# Minibinder design against immunity protein 61

A proline, flanked by arginines and a lysine, marked the site on the target, immunity protein 61 of a polymorphic toxin system from Microbacteriaceae. The starting binder was a helical protein of 75 residues. All structures and binding effects described here were computed, not measured.

Target sequence: MTHADRDDATIALLVESAEAAGLKRRERPDALLVLRDPEMTYTLSERDGLFIVQSSDRGTAPWLAMASEQLEVAAAGLLLLIAVPLRQQLGLPHLEAPRELADGVTLVPDVDGLRLSWSEAGQQRSAWFPDSHAGRRSAVEFSHAAGHPPEMVAVSVRDPRGAPLFAR

Starting binder: MLEWVKQQIELIEHPEPKDNIAELIEDLEIDMEFLEDYYNQGKLDKLGVTEEQYLDIKKKAEAVLAEYKEKLRRQ

Structure prediction before any mutation:
């Protein structure tokens, strides 16, 4: 499987999950994916070797949710954001936010943000989050998805108990 | 009636001047697409909206969209 084939599968997973969440797709020239409901906009874009996930409340400037050098990592982050409307559509309870980092990750300050790092199949990988209380909570949550394919996140957010990644 | 529905009725009836007409068009289109989904699924009651209210909102929104699209075209 080529990188282009994996990228296509990853985008298809995001689109399918967004549709299940009741989100509407919009086209913008500077974005790979724009997903909306009346209150929120979620954007996936690529700039300078980074895949950037942004969010905004309607009428407000976008803010960074997370960024990564790998599309699959950014996609996992986006899946966790849209999990809220997705679970509402499925009639599932909200997932409890983890309070602790997962084992095997590190979270440290890095250039006006937080860098979550882990090893995946012998390769060092990272995701960047805002240096804020909300960014730290997102990094802690994402740490439990780190090192897993986005398909596993998609399964977990659809499971009533968040299994396998977010279950107790 | 859910709060976002009330907000959309207010916007439709009292459009505010905004610098970005394209953004206003997209916002209104998104709102109407969601409202139409609820109508088509028989779920208007979950929004506290009757069919008569929905049809009136749709008619007004179409008029506002036409006006905004004409303004954008003239820019």
């Amino acid at each position: 499987m080529t990188h282009a084939d994996r990228d296509d599968a990853t985008i298809a997973l995001l689109v399918e999950s967004a549709e299940a969440a009741g989100l509407k797709r919009r086209e913008r020239p500077d974005a790979l994916l724009v997903l909306r409901d009346p209150e929120m906009t979620y954007t996936l874009s690529e700039r300078d070797g980074l895949f950037i996930v942004q969010s905004s409340d309607r009428g407000t400037a976008p803010w960074l949710a997370m960024a990564s050098e790998q599309l699959e990592v950014a996609a996992a982050g986006l899946l966790l954001l849209i999990a809220v409307p997705l679970r509402q559509q499925l009639g599932l309870p909200h997932l409890e936010a983890p309070r602790e980092l997962a084992d095997g990750v590190t979270l440290v300050p890095d250039v006006d943000g937080l860098r979550l790092s882990w090893s995946e199949a012998g390769q060092q990988r990272s995701a960047w989050f805002p240096d804020s209380h909300a960014g730290r909570r997102s990094a802690v949550e994402f740490s439990h998805a780190a090192g897993h394919p986005p398909e596993m996140v998609a399964v977990s957010v659809r499971d009533p108990r968040g299994a396998p990644l977010f279950a107790r | 009636m859910l709060e976002w529905v009330k907000q959309q009725i207010e916007l439709i009836e009292h459009p505010e001047p905004k610098d970005n007409i394209a953004e206003l068009i997209e916002d209104l289109e998104i709102d109407m697409e969601f409202l139409e989904d609820y109508y088509n699924q028989g779920k208007l009651d979950k929004l506290g909206v009757t069919e008569e209210q929905y049809l009136d909102i749709k008619k007004k929104a179409e008029a506002v969209l036409a006006e905004y699209k004409e303004k954008l075209r003239r820019q």

Binder helix 2 supplied most of the interface. Its acids E26, D27, D31, E33 and D37 faced the target's K24, R26, R28, R36 and R58, while its I30 and F34 joined W4 of helix 1 around the target's proline, P38. Each design was made from, and compared with, the best one so far, called the reference. Swaps always refer to binder residues.

## The arginine cluster and the scaffold behind helix 2

E26W/D37Q left the starting design a far weaker predicted binder. Binder E26 had formed salt bridges with target R28 and R36, and binder D37 with target K24. After the swaps, the complex could not be modelled reliably. Neither tryptophan nor glutamine carries a charge, so lost ion pairing was a plausible cause, though the effects of the two swaps could not be separated.

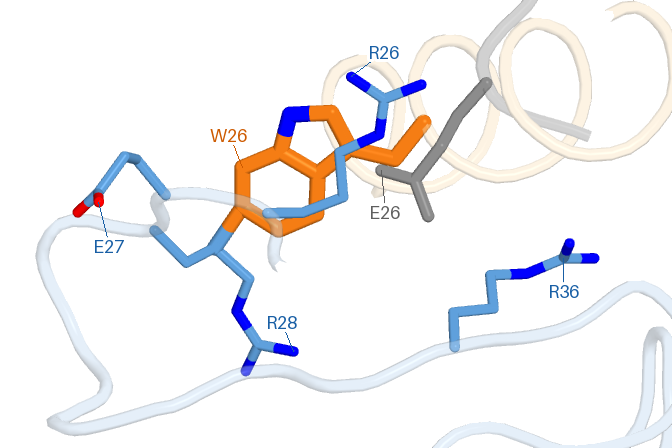
E26W is shown near target R26, R28 and R36, with the old side chain in gray, the new one in orange and target residues in blue. Each close-up shows one of several predicted models, with close polar atoms joined by dashes; only those that persist from model to model count as bonds in the text.

D27Y likely made the binder much looser than the reference, according to the prediction. The aspartate had paired with target R36 and R58, whereas the tyrosine version found no dependable placement. A bulky neutral ring was probably a poor substitute for a small acid between arginines.

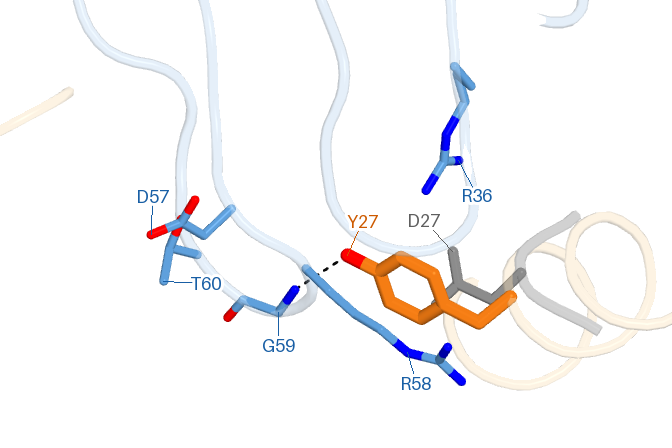
D27Y is shown with target R36, D57, R58, G59 and T60.

Introduced into the reference, K46E produced a gain in predicted binding. Position 46, in binder helix 3, had no lasting contact with the target as either residue. The binder shifted, and its Q8 lost a hydrogen bond to target R58. A more negative overall charge may have suited this basic site, but no direct contact explained the gain. This design became the reference.

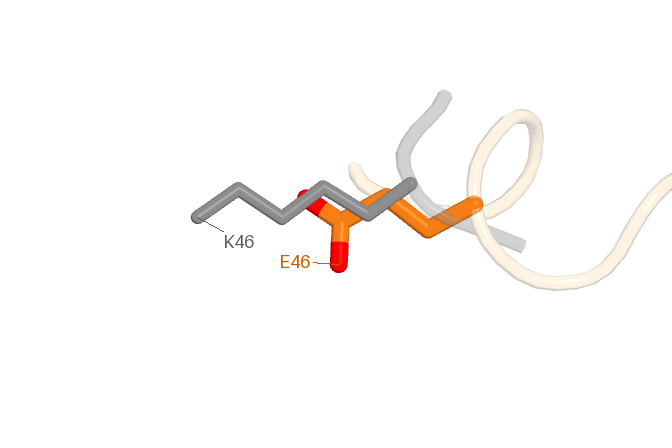
K46E is shown with no target residue near enough to draw.

With D31E, modelled binding came out weaker than for the reference. The glutamate kept the salt bridge to target R58 and also leaned on target P38. Since the charge was unchanged, the extra methylene presumably made for a less comfortable fit, which the added contact did not repay.

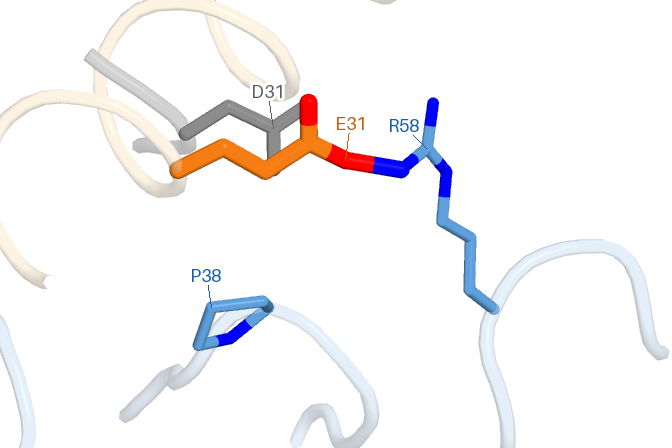
D31E is shown beside target P38 and R58.

For L2A/Q41E, predicted binding went up. Neither position 2, near the binder's N terminus, nor position 41, in helix 2, engaged the target steadily before or after. The binder settled differently, bringing its E26 against target R36, its E29 against target R26 and its E33 against target K24, while its I30 left that lysine. The added negative charge may have helped, but neither swap was tested alone. Both were carried forward.

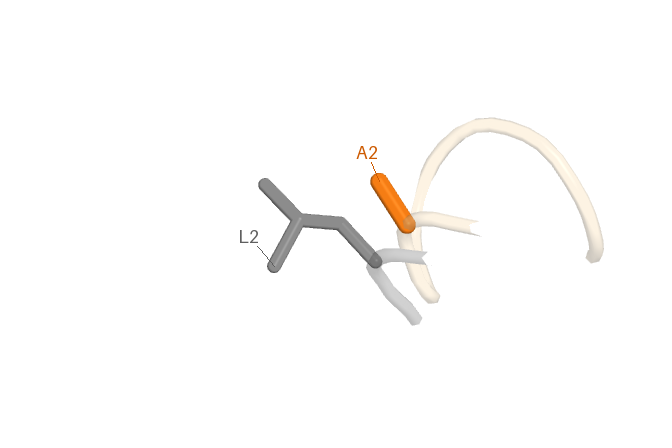
L2A is shown with no target residue within drawing range.

L55F left the design an about equally good binder in the prediction. Leucine and phenylalanine alike, in binder helix 4, lacked any persistent contact with the target, which fitted the absence of an effect. The reference kept L55.

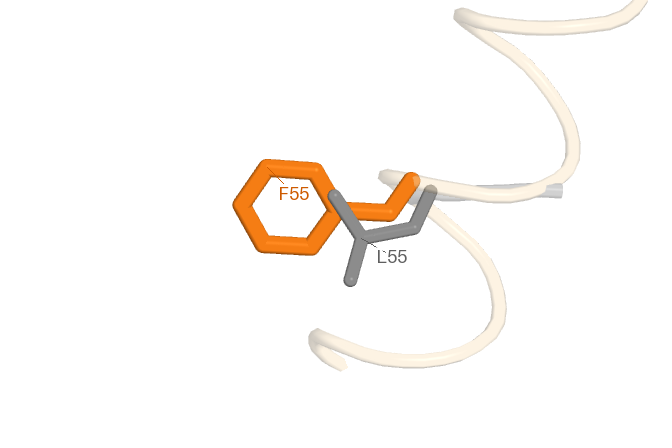
L55F is shown, with the target too distant to appear.

## Helix 2 along the basic patch and the proline

E29D/E33Y was predicted to make the binder much looser than the reference. Both glutamates had formed salt bridges with target R26. The shorter D29 no longer held on to the target, and Y33 retained only the packing against target K24. The binder moved, and its E26 gave up pairing with target R28 and R36 for a hydrogen bond to the backbone of target E27. New contacts from binder W4 to target R58 and binder E23 to target R26 evidently did not make up for the disrupted charge network.

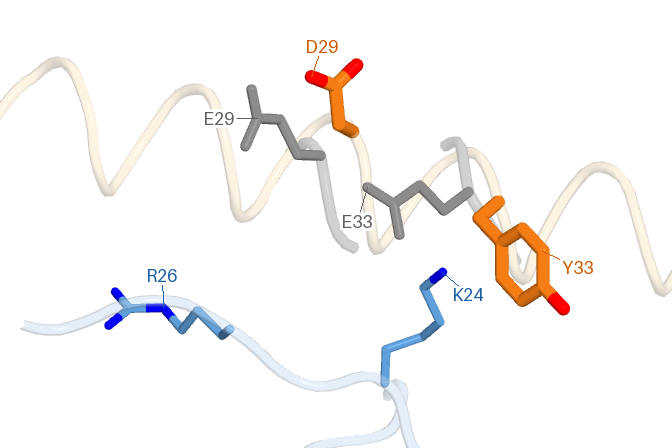
E29D and E33Y are shown with target K24 and R26.

Introduced into the reference, E33Q/F34M produced a large loss in computed binding. Binder E33 had paired with target R26 and rested on K24, while binder F34 had covered target K24, D37 and P38. No trustworthy bound arrangement emerged afterwards. Removing the charge, trading a flat ring for a flexible chain, or both together could have been responsible.

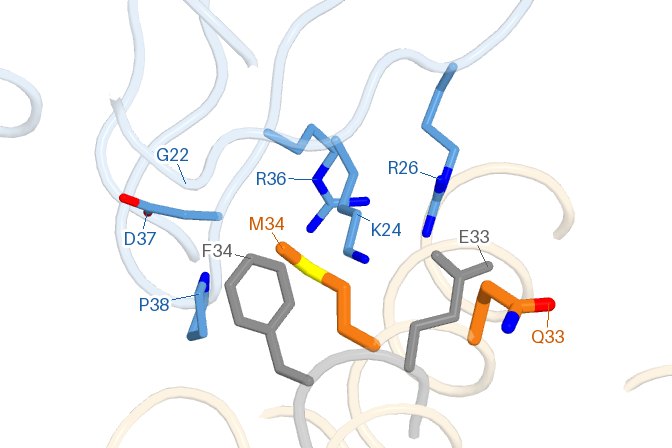
E33Q and F34M are shown with target residues including K24, R26, D37 and P38.

With Y38K, predicted binding came out weaker than for the reference. Neither side chain at this helix 2 position touched the target consistently. Elsewhere, binder E29 let go of target R26 and binder E26 stopped packing against target R36, although binder I30 regained target K24. A positive charge on the acidic helix may have reduced its attraction to the site.

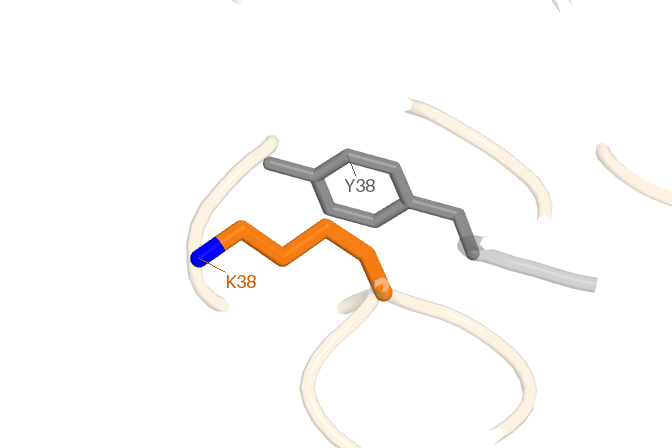
Y38K is shown with no target residue close enough to include.

For D31N, expected binding went down sharply. The aspartate's salt bridge to target R58 disappeared, and the asparagine only grazed target P38 and R58. Because the two side chains are nearly the same size, the result pointed to the charge. Together with D31E, it suggested that this position needed an acid first and a short one second.

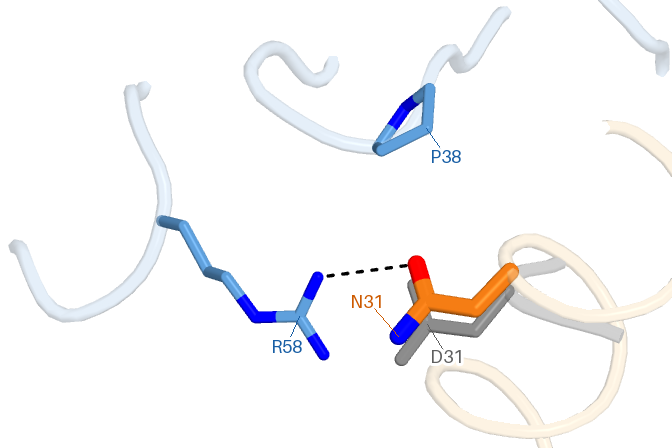
D31N is shown next to target P38 and R58.

E26K/E33Q left the design a far weaker binder in the model. The swaps removed the acids that had paired with target R28 and R36 (binder E26) and target R26 (binder E33), and the binder could no longer be placed with confidence. Lysine would be expected to repel the arginines, although its share of the loss was not isolated.

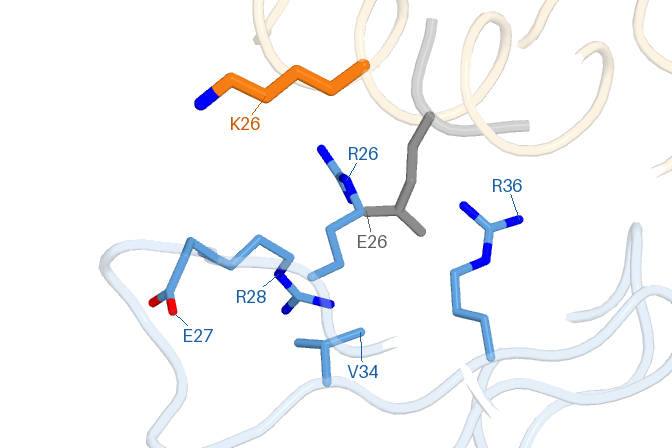
E26K is shown among target R26, E27, R28, V34 and R36.

## Helix 1, nearby loops and the interface rim

P17I likely made the binder tighter than the reference, by the prediction. This binder loop position made no sustained contact with the target as proline or as isoleucine, so the contacts offered no explanation. Releasing proline's backbone constraint may have suited the binder's own fold. The swap joined the reference.

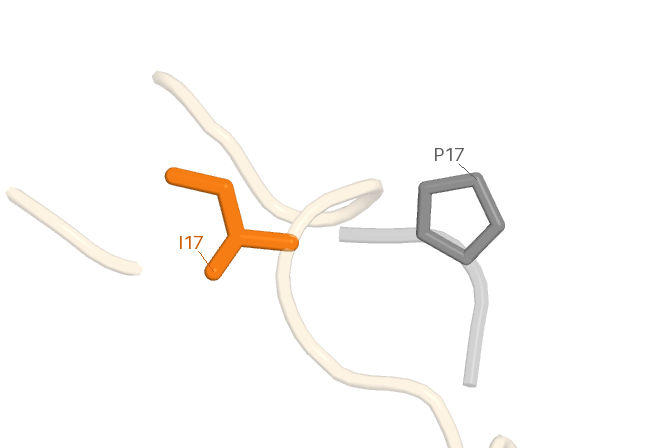
P17I is shown with the old binder laid onto the new pose and no target residue near enough to draw.

Introduced into the reference, L11S/E29D produced a large loss in modelled binding. Binder L11, in helix 1, had only brushed target R58, and serine made no stable contact. Binder D29 kept the salt bridge to target R26 but not the packing. As the binder shifted, its I30 moved off target D37 and P38 onto K24, its E33 paired with that lysine, and its E26 lost packing against target R36. Serine may have weakened the packing between the binder's helices, or the shorter acid may have drawn helix 2 out of place.

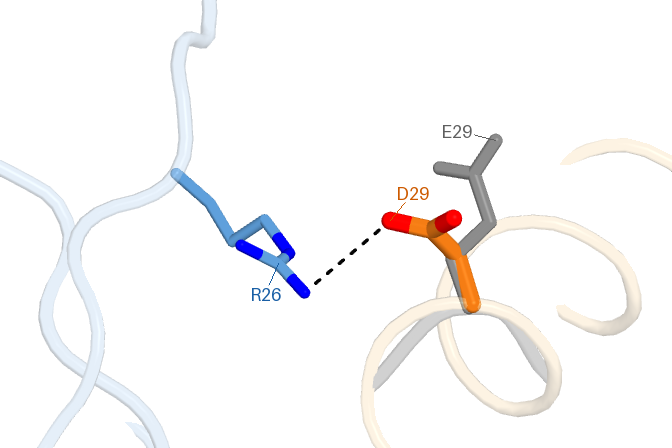
E29D is shown with target R26.

With A2I/Q8F, predicted binding came out stronger than for the reference. Neither position was in regular contact with the target before or after, and binder E29 lost its packing and salt bridge with target R26. The contacts therefore did not account for the gain, though they suggested that the E29 pairing was dispensable. Both swaps were kept.

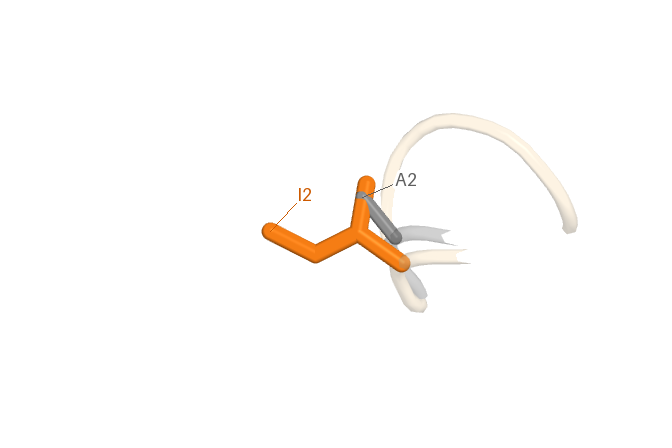
A2I is shown without target residues, none being close enough.

## The acids facing target R36

For E26A, computed binding went down. The glutamate had lain against target R26 and R36 and paired with R28 and R36, whereas alanine scarcely reached R36. Binder W4 also lost target E39, and binder I30 traded target P38 for K24. This lone swap supported a role for the acid itself, probably in holding the helix in position, and agreed with the larger losses of the designs containing E26W or E26K.

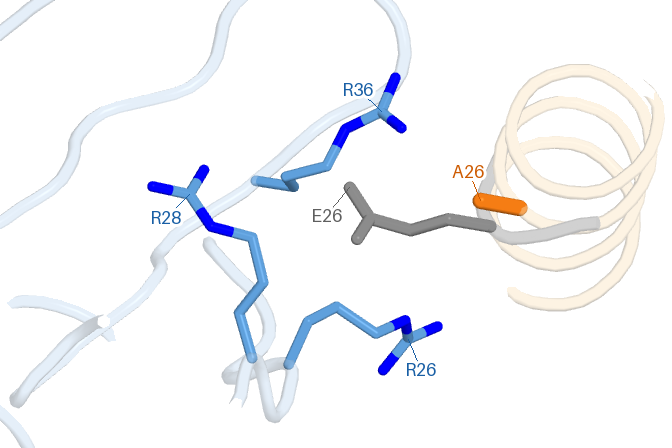
E26A is shown with target R26, R28 and R36.

D27L left the design a far weaker predicted binder. In the reference, the aspartate paired with target R36 and rested against R58, but leucine made only glancing contact with R36. Binder Q7 picked up packing and a hydrogen bond with target R58, and binder E29 paired again with target R26, while binder E26 lost its packing there. As with tyrosine, an uncharged side chain seemed unable to stand in for the acid.

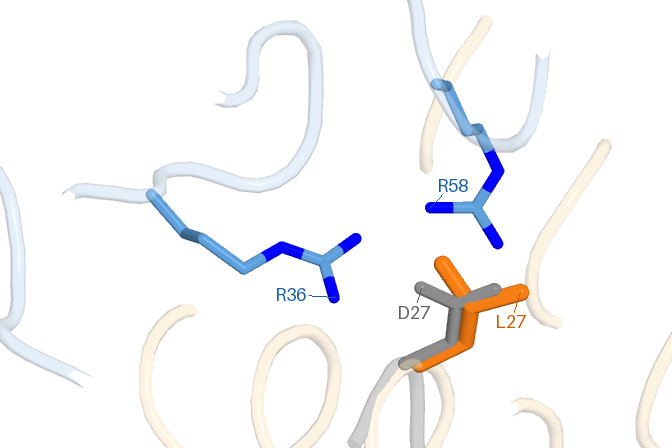
D27L is shown with target R36 and R58.

## The interface as a whole

The best design overall was the one that added A2I/Q8F. It differed from the start by L2I/Q8F/P17I/Q41E/K46E and was predicted to bind far better, with a confidently modelled interface. None of the retained swaps made steady contact with the target, so their benefit was presumably indirect.

Final binder: MIEWVKQFIELIEHPEIKDNIAELIEDLEIDMEFLEDYYNEGKLDELGVTEEQYLDIKKKAEAVLAEYKEKLRRQ

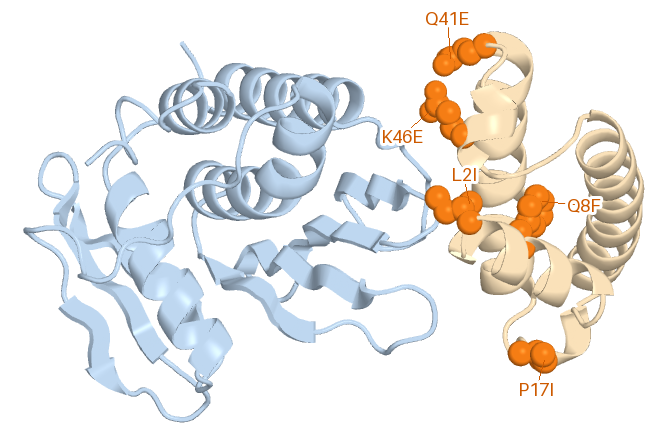
The final complex is shown with the target in pale blue, the binder in pale orange and the side chains that differ from the start as orange spheres.

The predictions favored an acidic helix laid across the target's basic residues. The clearest preferences on the binder were glutamate at 26 for target R28 and R36, aspartate at 27 for target R36, and aspartate rather than glutamate at 31 for target R58. Binder E33 and D37 extended the pairing to target R26 and K24, though they were changed only alongside other swaps. Binder W4, I30 and F34 supplied aromatic and branched hydrophobic side chains around target P38, an arrangement present at both start and finish but never tested by a single swap.

The predictions disfavored neutralizing these acids, replacing them with hydrophobic residues or adding lysine to helix 2. They favored leaving the contact face intact and varying the positions around it, where the improved designs carried added acids or new hydrophobic side chains.